Mutations in a minibinder designed against a bacterial Roadblock/LC7 domain-containing protein

Target sequence: MFEQEMNTVLSFLRGAKGILLMGQDGIAIEQYTKGSVENFEEISIEMSQILVQIGQITQQNELGSMKEMIFYTNKNTIMIHVMNHDIFLALLLDDQENLGKSRFALQKITPDIKMKLKL

Starting binder sequence: MLEITIIGDEKFTKENVKELADKTKKDFAKVAKKLGYDDYALYIYFDDDDTVYAYYYDGDKLIDAKVV

The predicted pose of the binder on its target:
């Protein structure tokens, strides 16, 4: 359903190893990887629980919303792009990919994904 | 060390970022462990503010907190 959007990001970002569209309930909507990617979906499910908890805190205190969460490891970077309180994109990057370029790529496909999901 | 950055679209107060870090610490510790880390640094900031709130955790135990 979102193959074109995912391929656009993966073609634009040479350092992208995988991209995942997931509900904050932990249900994967679509996933694309370049080869074998260990534990990416499992870790993204755990990250969805963090997003839910942050959303509760921000709503309870009228603090607006979280836009982005980034995990920097010694091997990879995982970028979480929050599309709304229901869905997010997870992007797995090698350590050489530009974060600004990556952020732009996710921002670029967000309107098309929202339109297809009627959000 | 695992470094985690959170970016919000509106400004938090110091009390609110402390609460956010405290209430999410167990979930972040779980993710950190799955990534192979026992400790992590959490950096929280917002689009319109140069202030960075830093929280350093060993598992779910707060080791240090500072404004950068």
């Amino acid at each position: 359903m979102f193959e074109q959007e995912m391929n656009t990001v993966l073609s634009f970002l040479r350092g992208a190893k995988g991209i995942l569209l997931m509900g904050q309930d932990g249900i994967a909507i679509e996933q694309y990887t370049k080869g074998s990617v260990e534990n990416f979906e499992e870790i993204s499910i755990e990250m969805s629980q963090i997003l839910v908890q942050i959303g509760q805190i921000t709503q309870q205190n009228e603090l607006g919303s979280m836009k982005e969460m980034i995990f920097y490891t010694n091997k990879n970077t995982i970028m979480i792009h929050v599309m709304n309180h229901d869905i997010f994109l997870a992007l797995l990057l090698d350590d050489q990919e530009n974060l600004g370029k990556s952020r732009f790529a996710l921002q670029k496909i967000t309107p098309d994904i929202k339109m297809k999901l009627k959000l | 060390m695992l470094e985690i950055t959170i970016i919000g679209d509106e400004k938090f107060t110091k009390e609110n970022v402390k609460e956010l870090a405290d209430k999410t610490k167990k979930d972040f510790a779980k993710v950190a462990k799955k990534l192979g880390y026992d400790d992590y640094a959490l950096y929280i900031y917002f689009d319109d503010d140069d202030t960075v709130y830093a929280y350093y955790y060993d598992g779910d135990k707060l080791i240090d907190a500072k404004v950068v």

The site comprised a helical face of the target (I43 to N61), a loop (L63 to M66) and a strand (K67 to Y72). The 68-residue binder paired its first strand with that strand and laid its first helix across target I50, I54 and F71. All structures and binding effects were model estimates, and none was measured. Each variant was made from, and compared with, the best design so far, the incumbent. All mutations were in the binder.

The interface after M1F+I7V+L20E was predicted to be far less stable. The binder adopted a different pose, with F1 pairing with target Y72 and V7 moving from target K67 and E68 to S65. L20 had packed on target I54, a hydrophobic contact that the charged glutamate did not keep.

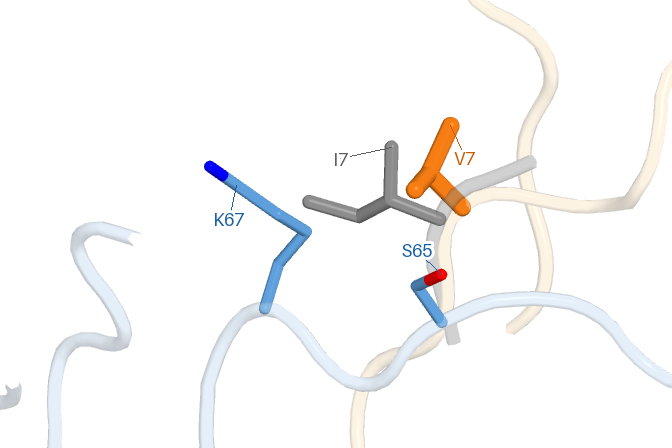
I7V near target S65 and K67, with the old binder laid onto the new pose (old side chain gray, new orange, target residues blue). Dashes in these pictures mark polar contacts in a single prediction; only those that persist from model to model count as bonds in the text.

The predicted affinity of E3Q+E19G+F28L fell below the incumbent's. Q3 still paired with target Y72, and L28 retained target I50 and F71 but no longer reached M69. G19 removed a marginal contact and may have loosened the helix, as glycine often does.

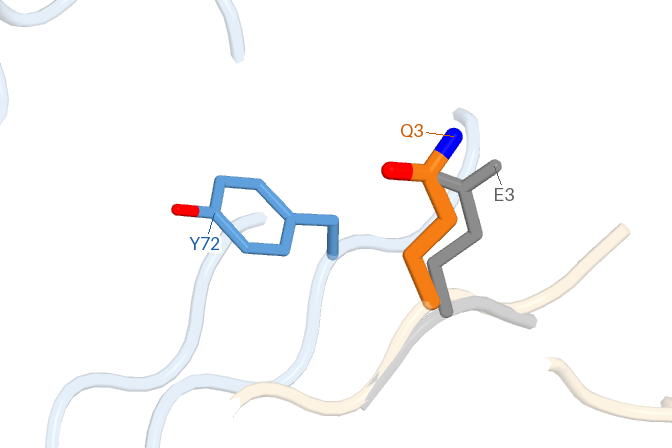
E3Q beside target Y72.

For I6V+D9R+F28W, computed binding moved sharply downward. V6 and W28 kept their predecessors' packing partners. In the loop after the first strand, R9 kept backbone pairing with target S65 but lost the aspartate's other hydrogen bonds to it, a possible source of the decline.

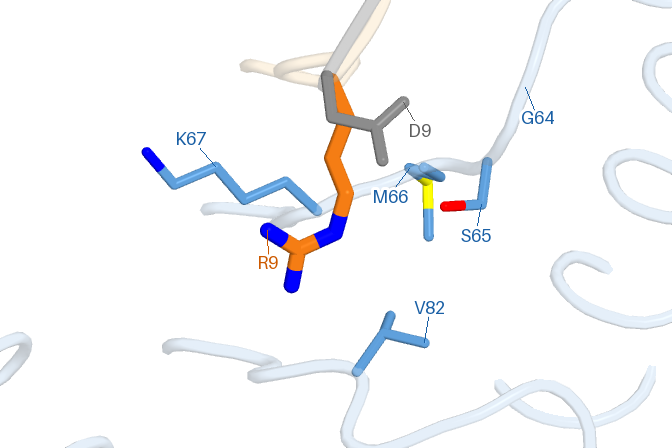
D9R with target G64, S65, M66, K67 and V82.

Applying I7V+E19Q+F28Y+L35Q was expected to weaken binding greatly. V7 and Q19 changed little, but Y28 lost target M69 and F71, and Q35 exchanged target T73 for F71 while staying on I43. Both helix mutations brought polar groups to a largely hydrophobic surface, which was probably unfavorable.

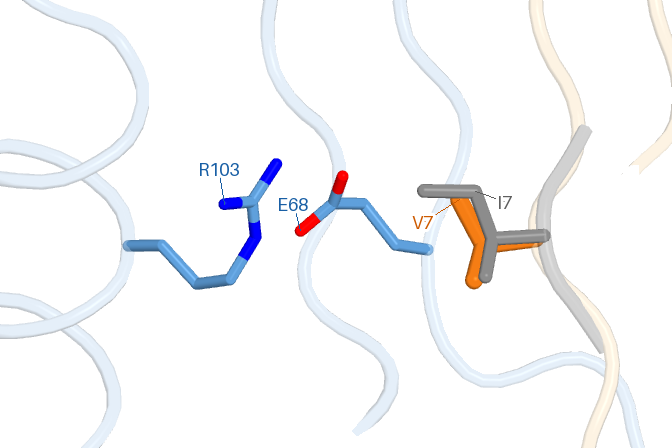
I7V with target E68 and R103.

After I7L+K23R+F28W+K30R, the modelled interface was about as stable as before. L7 added packing on target K67, and R30 kept the salt bridge to target E46 while hydrogen bonding to Q49. R23 lost a hydrogen bond to target Q53. W28 again preserved the packing, which shifted suspicion for the earlier decline toward I6V or D9R.

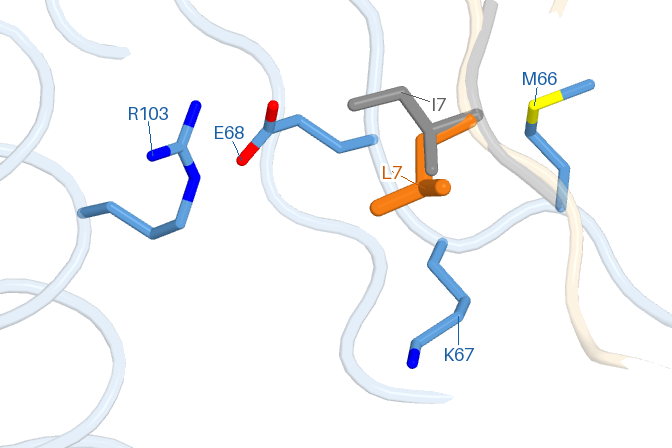
I7L with target M66, K67, E68 and R103.

The E3K+K34E variant's predicted affinity rose, and it became the incumbent. K3 kept the pairing with target Y72, and nearby binder T5 gained packing there. At the helix end, E34 gave up the salt bridge to target E42, packed on I43 and placed a like charge near E46. The contacts did not readily explain the gain.

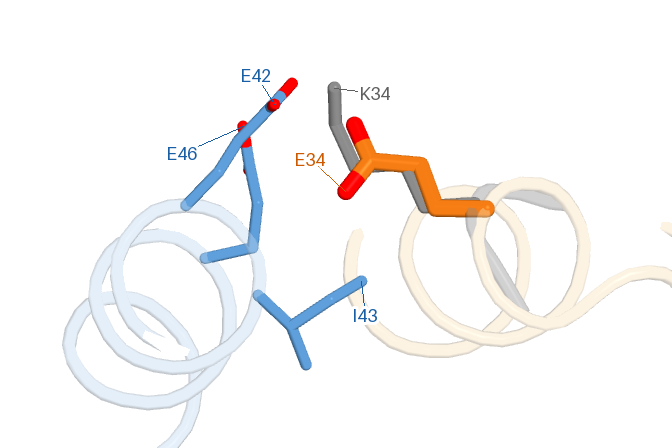
K34E with target E42, I43 and E46.

G8A+F12Y sent computed binding steeply downward and produced a different pose. A8 lay loosely by target L63 and G64, and Y12 packed on L63 instead of T58 and S65. A methyl group at the end of the paired strand may have been hard to accommodate, although this variant did not isolate it.

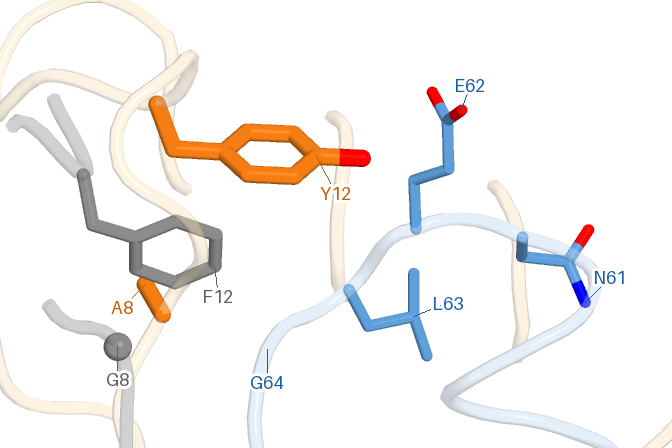
F12Y and G8A near target N61, E62, L63 and G64, with the old binder laid onto the new pose.

With L2F+K3M+I6R+E19L, binding was expected to drop greatly. I6 had packed on target M66 and M69, whereas R6 paired with K67 and E68, suggesting that the strand had slipped rather than bury a charge. F2 moved to target Y72, M3 lost its pairing, and binder I4 and T5 lost their contacts. L19 stayed peripheral.

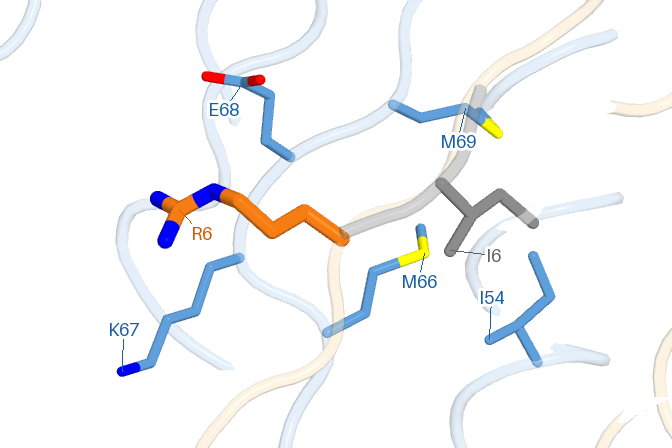
I6R with target I54, M66, K67, E68 and M69.

The interface after F12I+N16I was predicted to be less stable. I12 packed on target L63 instead of T58 and S65, while I16, in the helix, added target N61. Binder T5, E34 and D47 also lost packing. Added hydrophobic surface near the target loop apparently did not compensate for losing the aromatic ring.

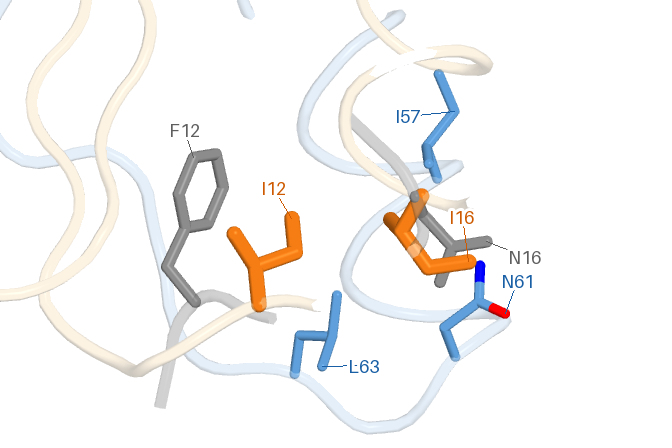
F12I and N16I near target I57, N61 and L63, with the old binder laid onto the new pose.

The modelled affinity of I4F+K23H+E34Y sank far below the incumbent's. F4 remained on target F71, H23 lost the hydrogen bond to target Q53, and Y34 packed on target E42 and I43. Binder I6 lost target M69, perhaps because the larger F4 disturbed the strand's fit. Removing the like charge near target E46 did not rescue the variant.

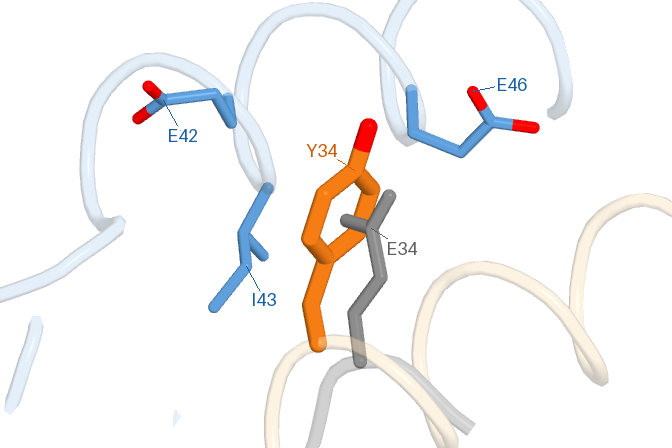
E34Y with target E42, I43 and E46.

For L2F+D9S+K23R, the predicted change in binding was a large decrease. F2 lost target T73, and S9 lost the aspartate's whole network around target S65. R23 retained only target I57, but had appeared in a neutral variant, so the losses at the two ends of the strand seemed likelier causes.

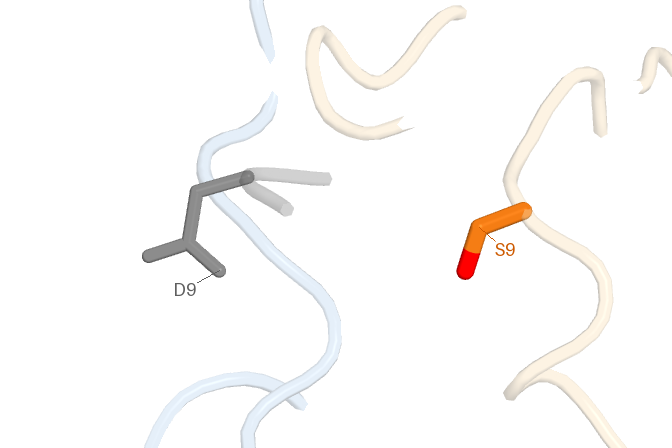
D9S, with the old binder laid onto the new pose and no target residue close enough to draw.

Introducing D9E+L20T+E34D+D47P was expected to weaken binding severely. The pose shifted, with D34 now hydrogen bonding to target Q53. E9 and T20 made no steady contacts, and P47 could not replace the aspartate's salt bridge to target K67. With several anchors removed together, none could be singled out.

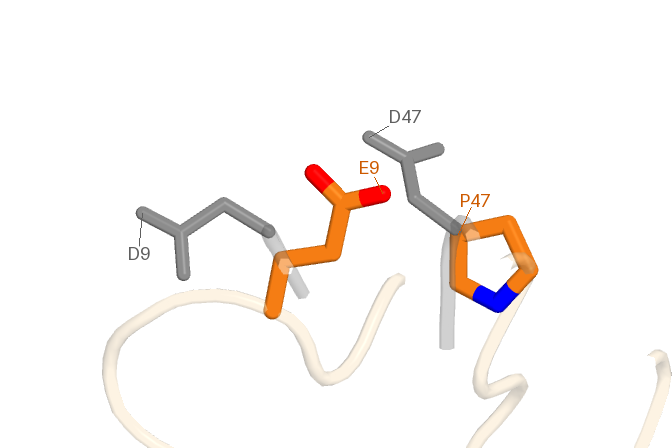
D9E and D47P, with the old binder laid onto the new pose and no target residue close enough to draw.

The interface after I7T+D27T+F28L+V31I was predicted to be more stable, and this variant became the incumbent. T7 preserved backbone pairing with target K67 and E68. T27 kept target I50 and added a hydrogen bond to Q53, plausibly suiting this partly hydrophobic spot better than a carboxylate. L28 and I31 both packed on target F71, though they lost M69 and I43, respectively. F28L had also appeared in a weaker variant, so its value may have depended on its neighbors.

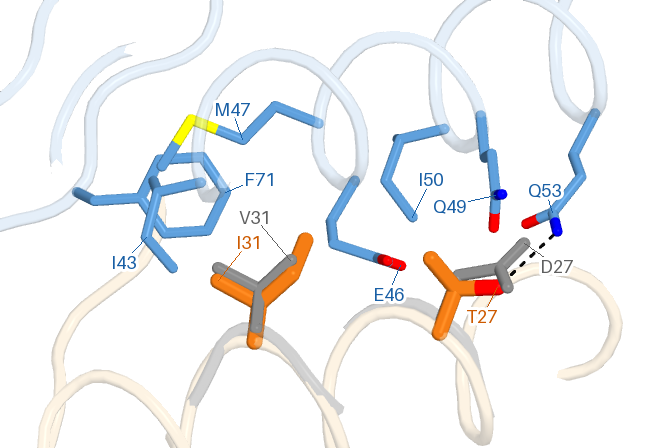
V31I and D27T with target I43, E46, M47, Q49, I50, Q53 and F71.

The L2S+K23S variant's computed affinity fell far below the incumbent's. S2 lost the leucine's packing on target T73. K23 had packed on target Q53 and I57 and hydrogen bonded to Q56, whereas the short serine only grazed this surface. Either loss could have contributed.

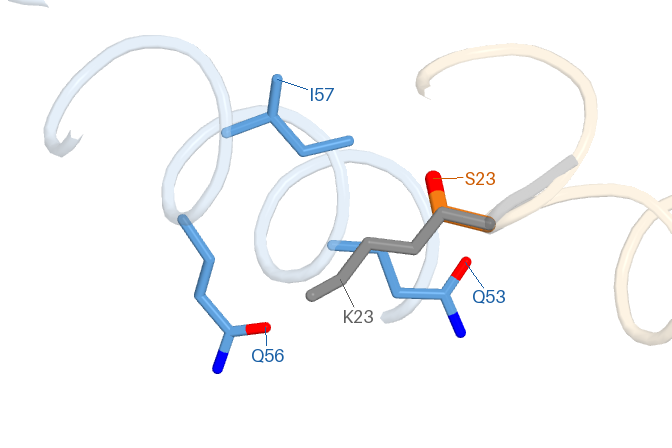
K23S with target Q53, Q56 and I57.

K11Y+Y37F left predicted binding essentially unchanged. Y11, like the lysine, only brushed target L63 and G64. In the loop after the helix, F37 lost the hydrogen bond to the target N74 backbone but packed on T73 and N74, suggesting that the hydroxyl was dispensable.

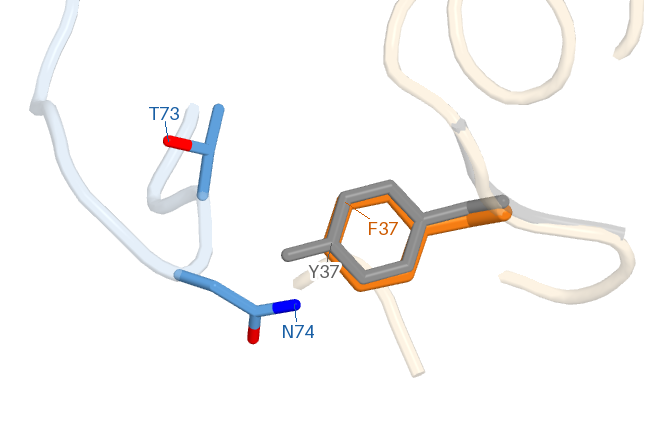
Y37F with target T73 and N74.

With L2F+K3A+I6M applied, binding was expected to go down. F2 packed on target F71 and T73, and A3 retained the pairing with target Y72. M6, however, lost the isoleucine's close packing on target I54, M66 and M69. The flexible methionine probably filled this pocket less well.

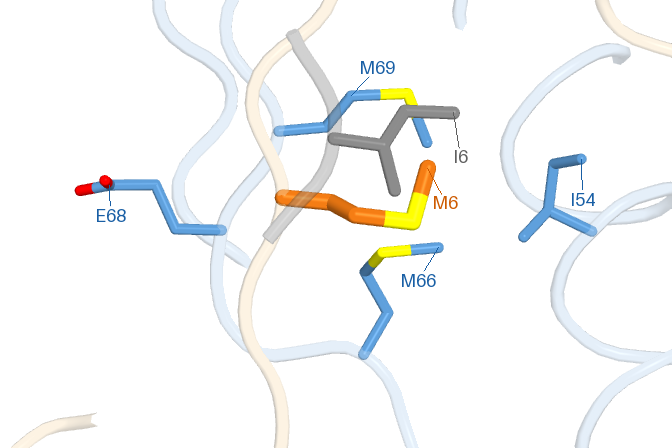
I6M with target I54, M66, E68 and M69.

The interface after L20V+K23L+L28K+D47V was predicted to be far less stable, and the binder could not be placed reliably. The mutations shortened the side chain on target I54, removed polar partners of target Q56 and K67, and put a charge where L28 had met target I50 and F71. Each was a possible cause.

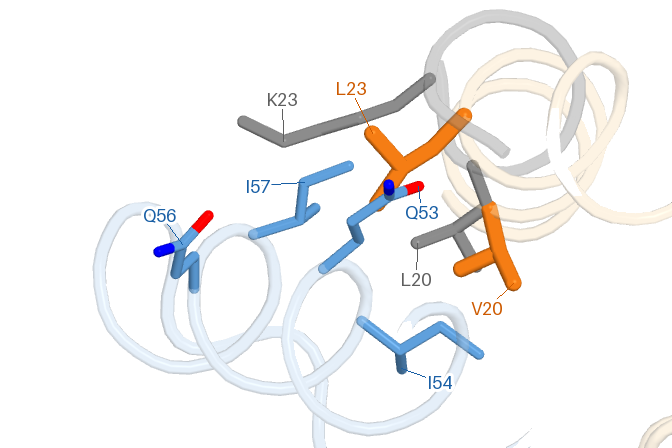
K23L and L20V with target Q53, I54, Q56 and I57.

The predicted affinity of F12Y+K23S+D50P rose, making it the incumbent. Y12 left target I54, T58 and S65, packed on L63, G64 and M66, and hydrogen bonded to the G64 backbone. Binder L20 and F46 also gained packing on target M66. S23 again made little contact, and P50 made no steady contact. Tighter packing around target M66 may have helped, although no mutation was isolated. In hindsight, G8A and L2S became likelier causes of the earlier declines involving F12Y and K23S.

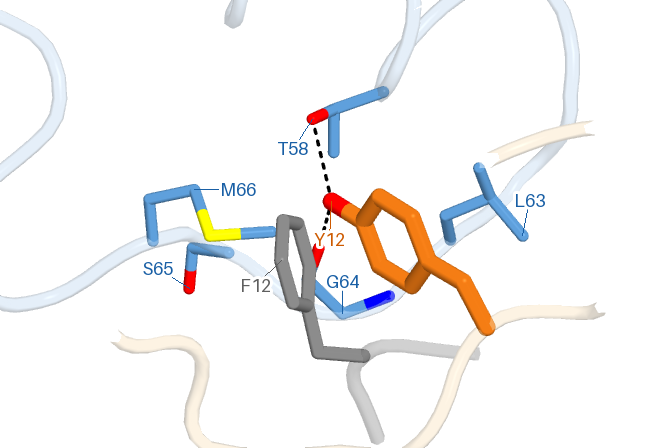
F12Y with target T58, L63, G64, S65 and M66, with the old binder laid onto the new pose.

This last variant was the best overall, with a confidently modelled interface and far stronger predicted binding than the starting binder. It carried E3K+I7T+F12Y+K23S+D27T+F28L+V31I+K34E+D50P.

Final binder sequence: MLKITITGDEKYTKENVKELADSTKKTLAKIAKELGYDDYALYIYFDDDPTVYAYYYDGDKLIDAKVV

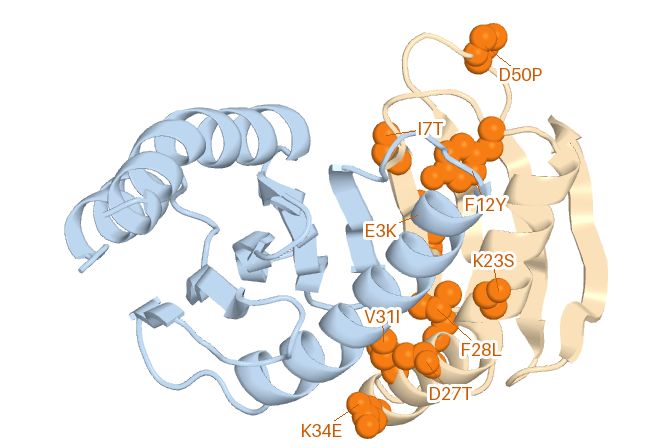
The final complex, with the target pale blue, the binder pale orange and side chains differing from the start as orange spheres.

The predictions favored a binder strand paired in register with target K67 to Y72, with aliphatic L2, I4 and I6 facing target T73, F71 and the I54/M66/M69 pocket, respectively. Binder positions 3 and 7 paired through the backbone and accepted several side chains. Beyond them, the favored arrangement was G8, D9 hydrogen bonding to target S65, and an aromatic residue at 12 against the target loop.

Along the binder helix, the predictions favored leucine at 20 against target I54 and hydrophobic residues at 28, 31 and 35 over target I43, M47, I50 and F71. At the polar margins, the best design placed T27 by target Q53, K30 by target E46 and D47 by target K67. Binder position 23 did not need a long side chain.

The changes to avoid were charged or polar groups at the hydrophobic positions and replacements of binder L2, I6, D9 or L20, all of which appeared only in variants predicted to bind more weakly. Because mutations were always combined, these preferences remained inferences.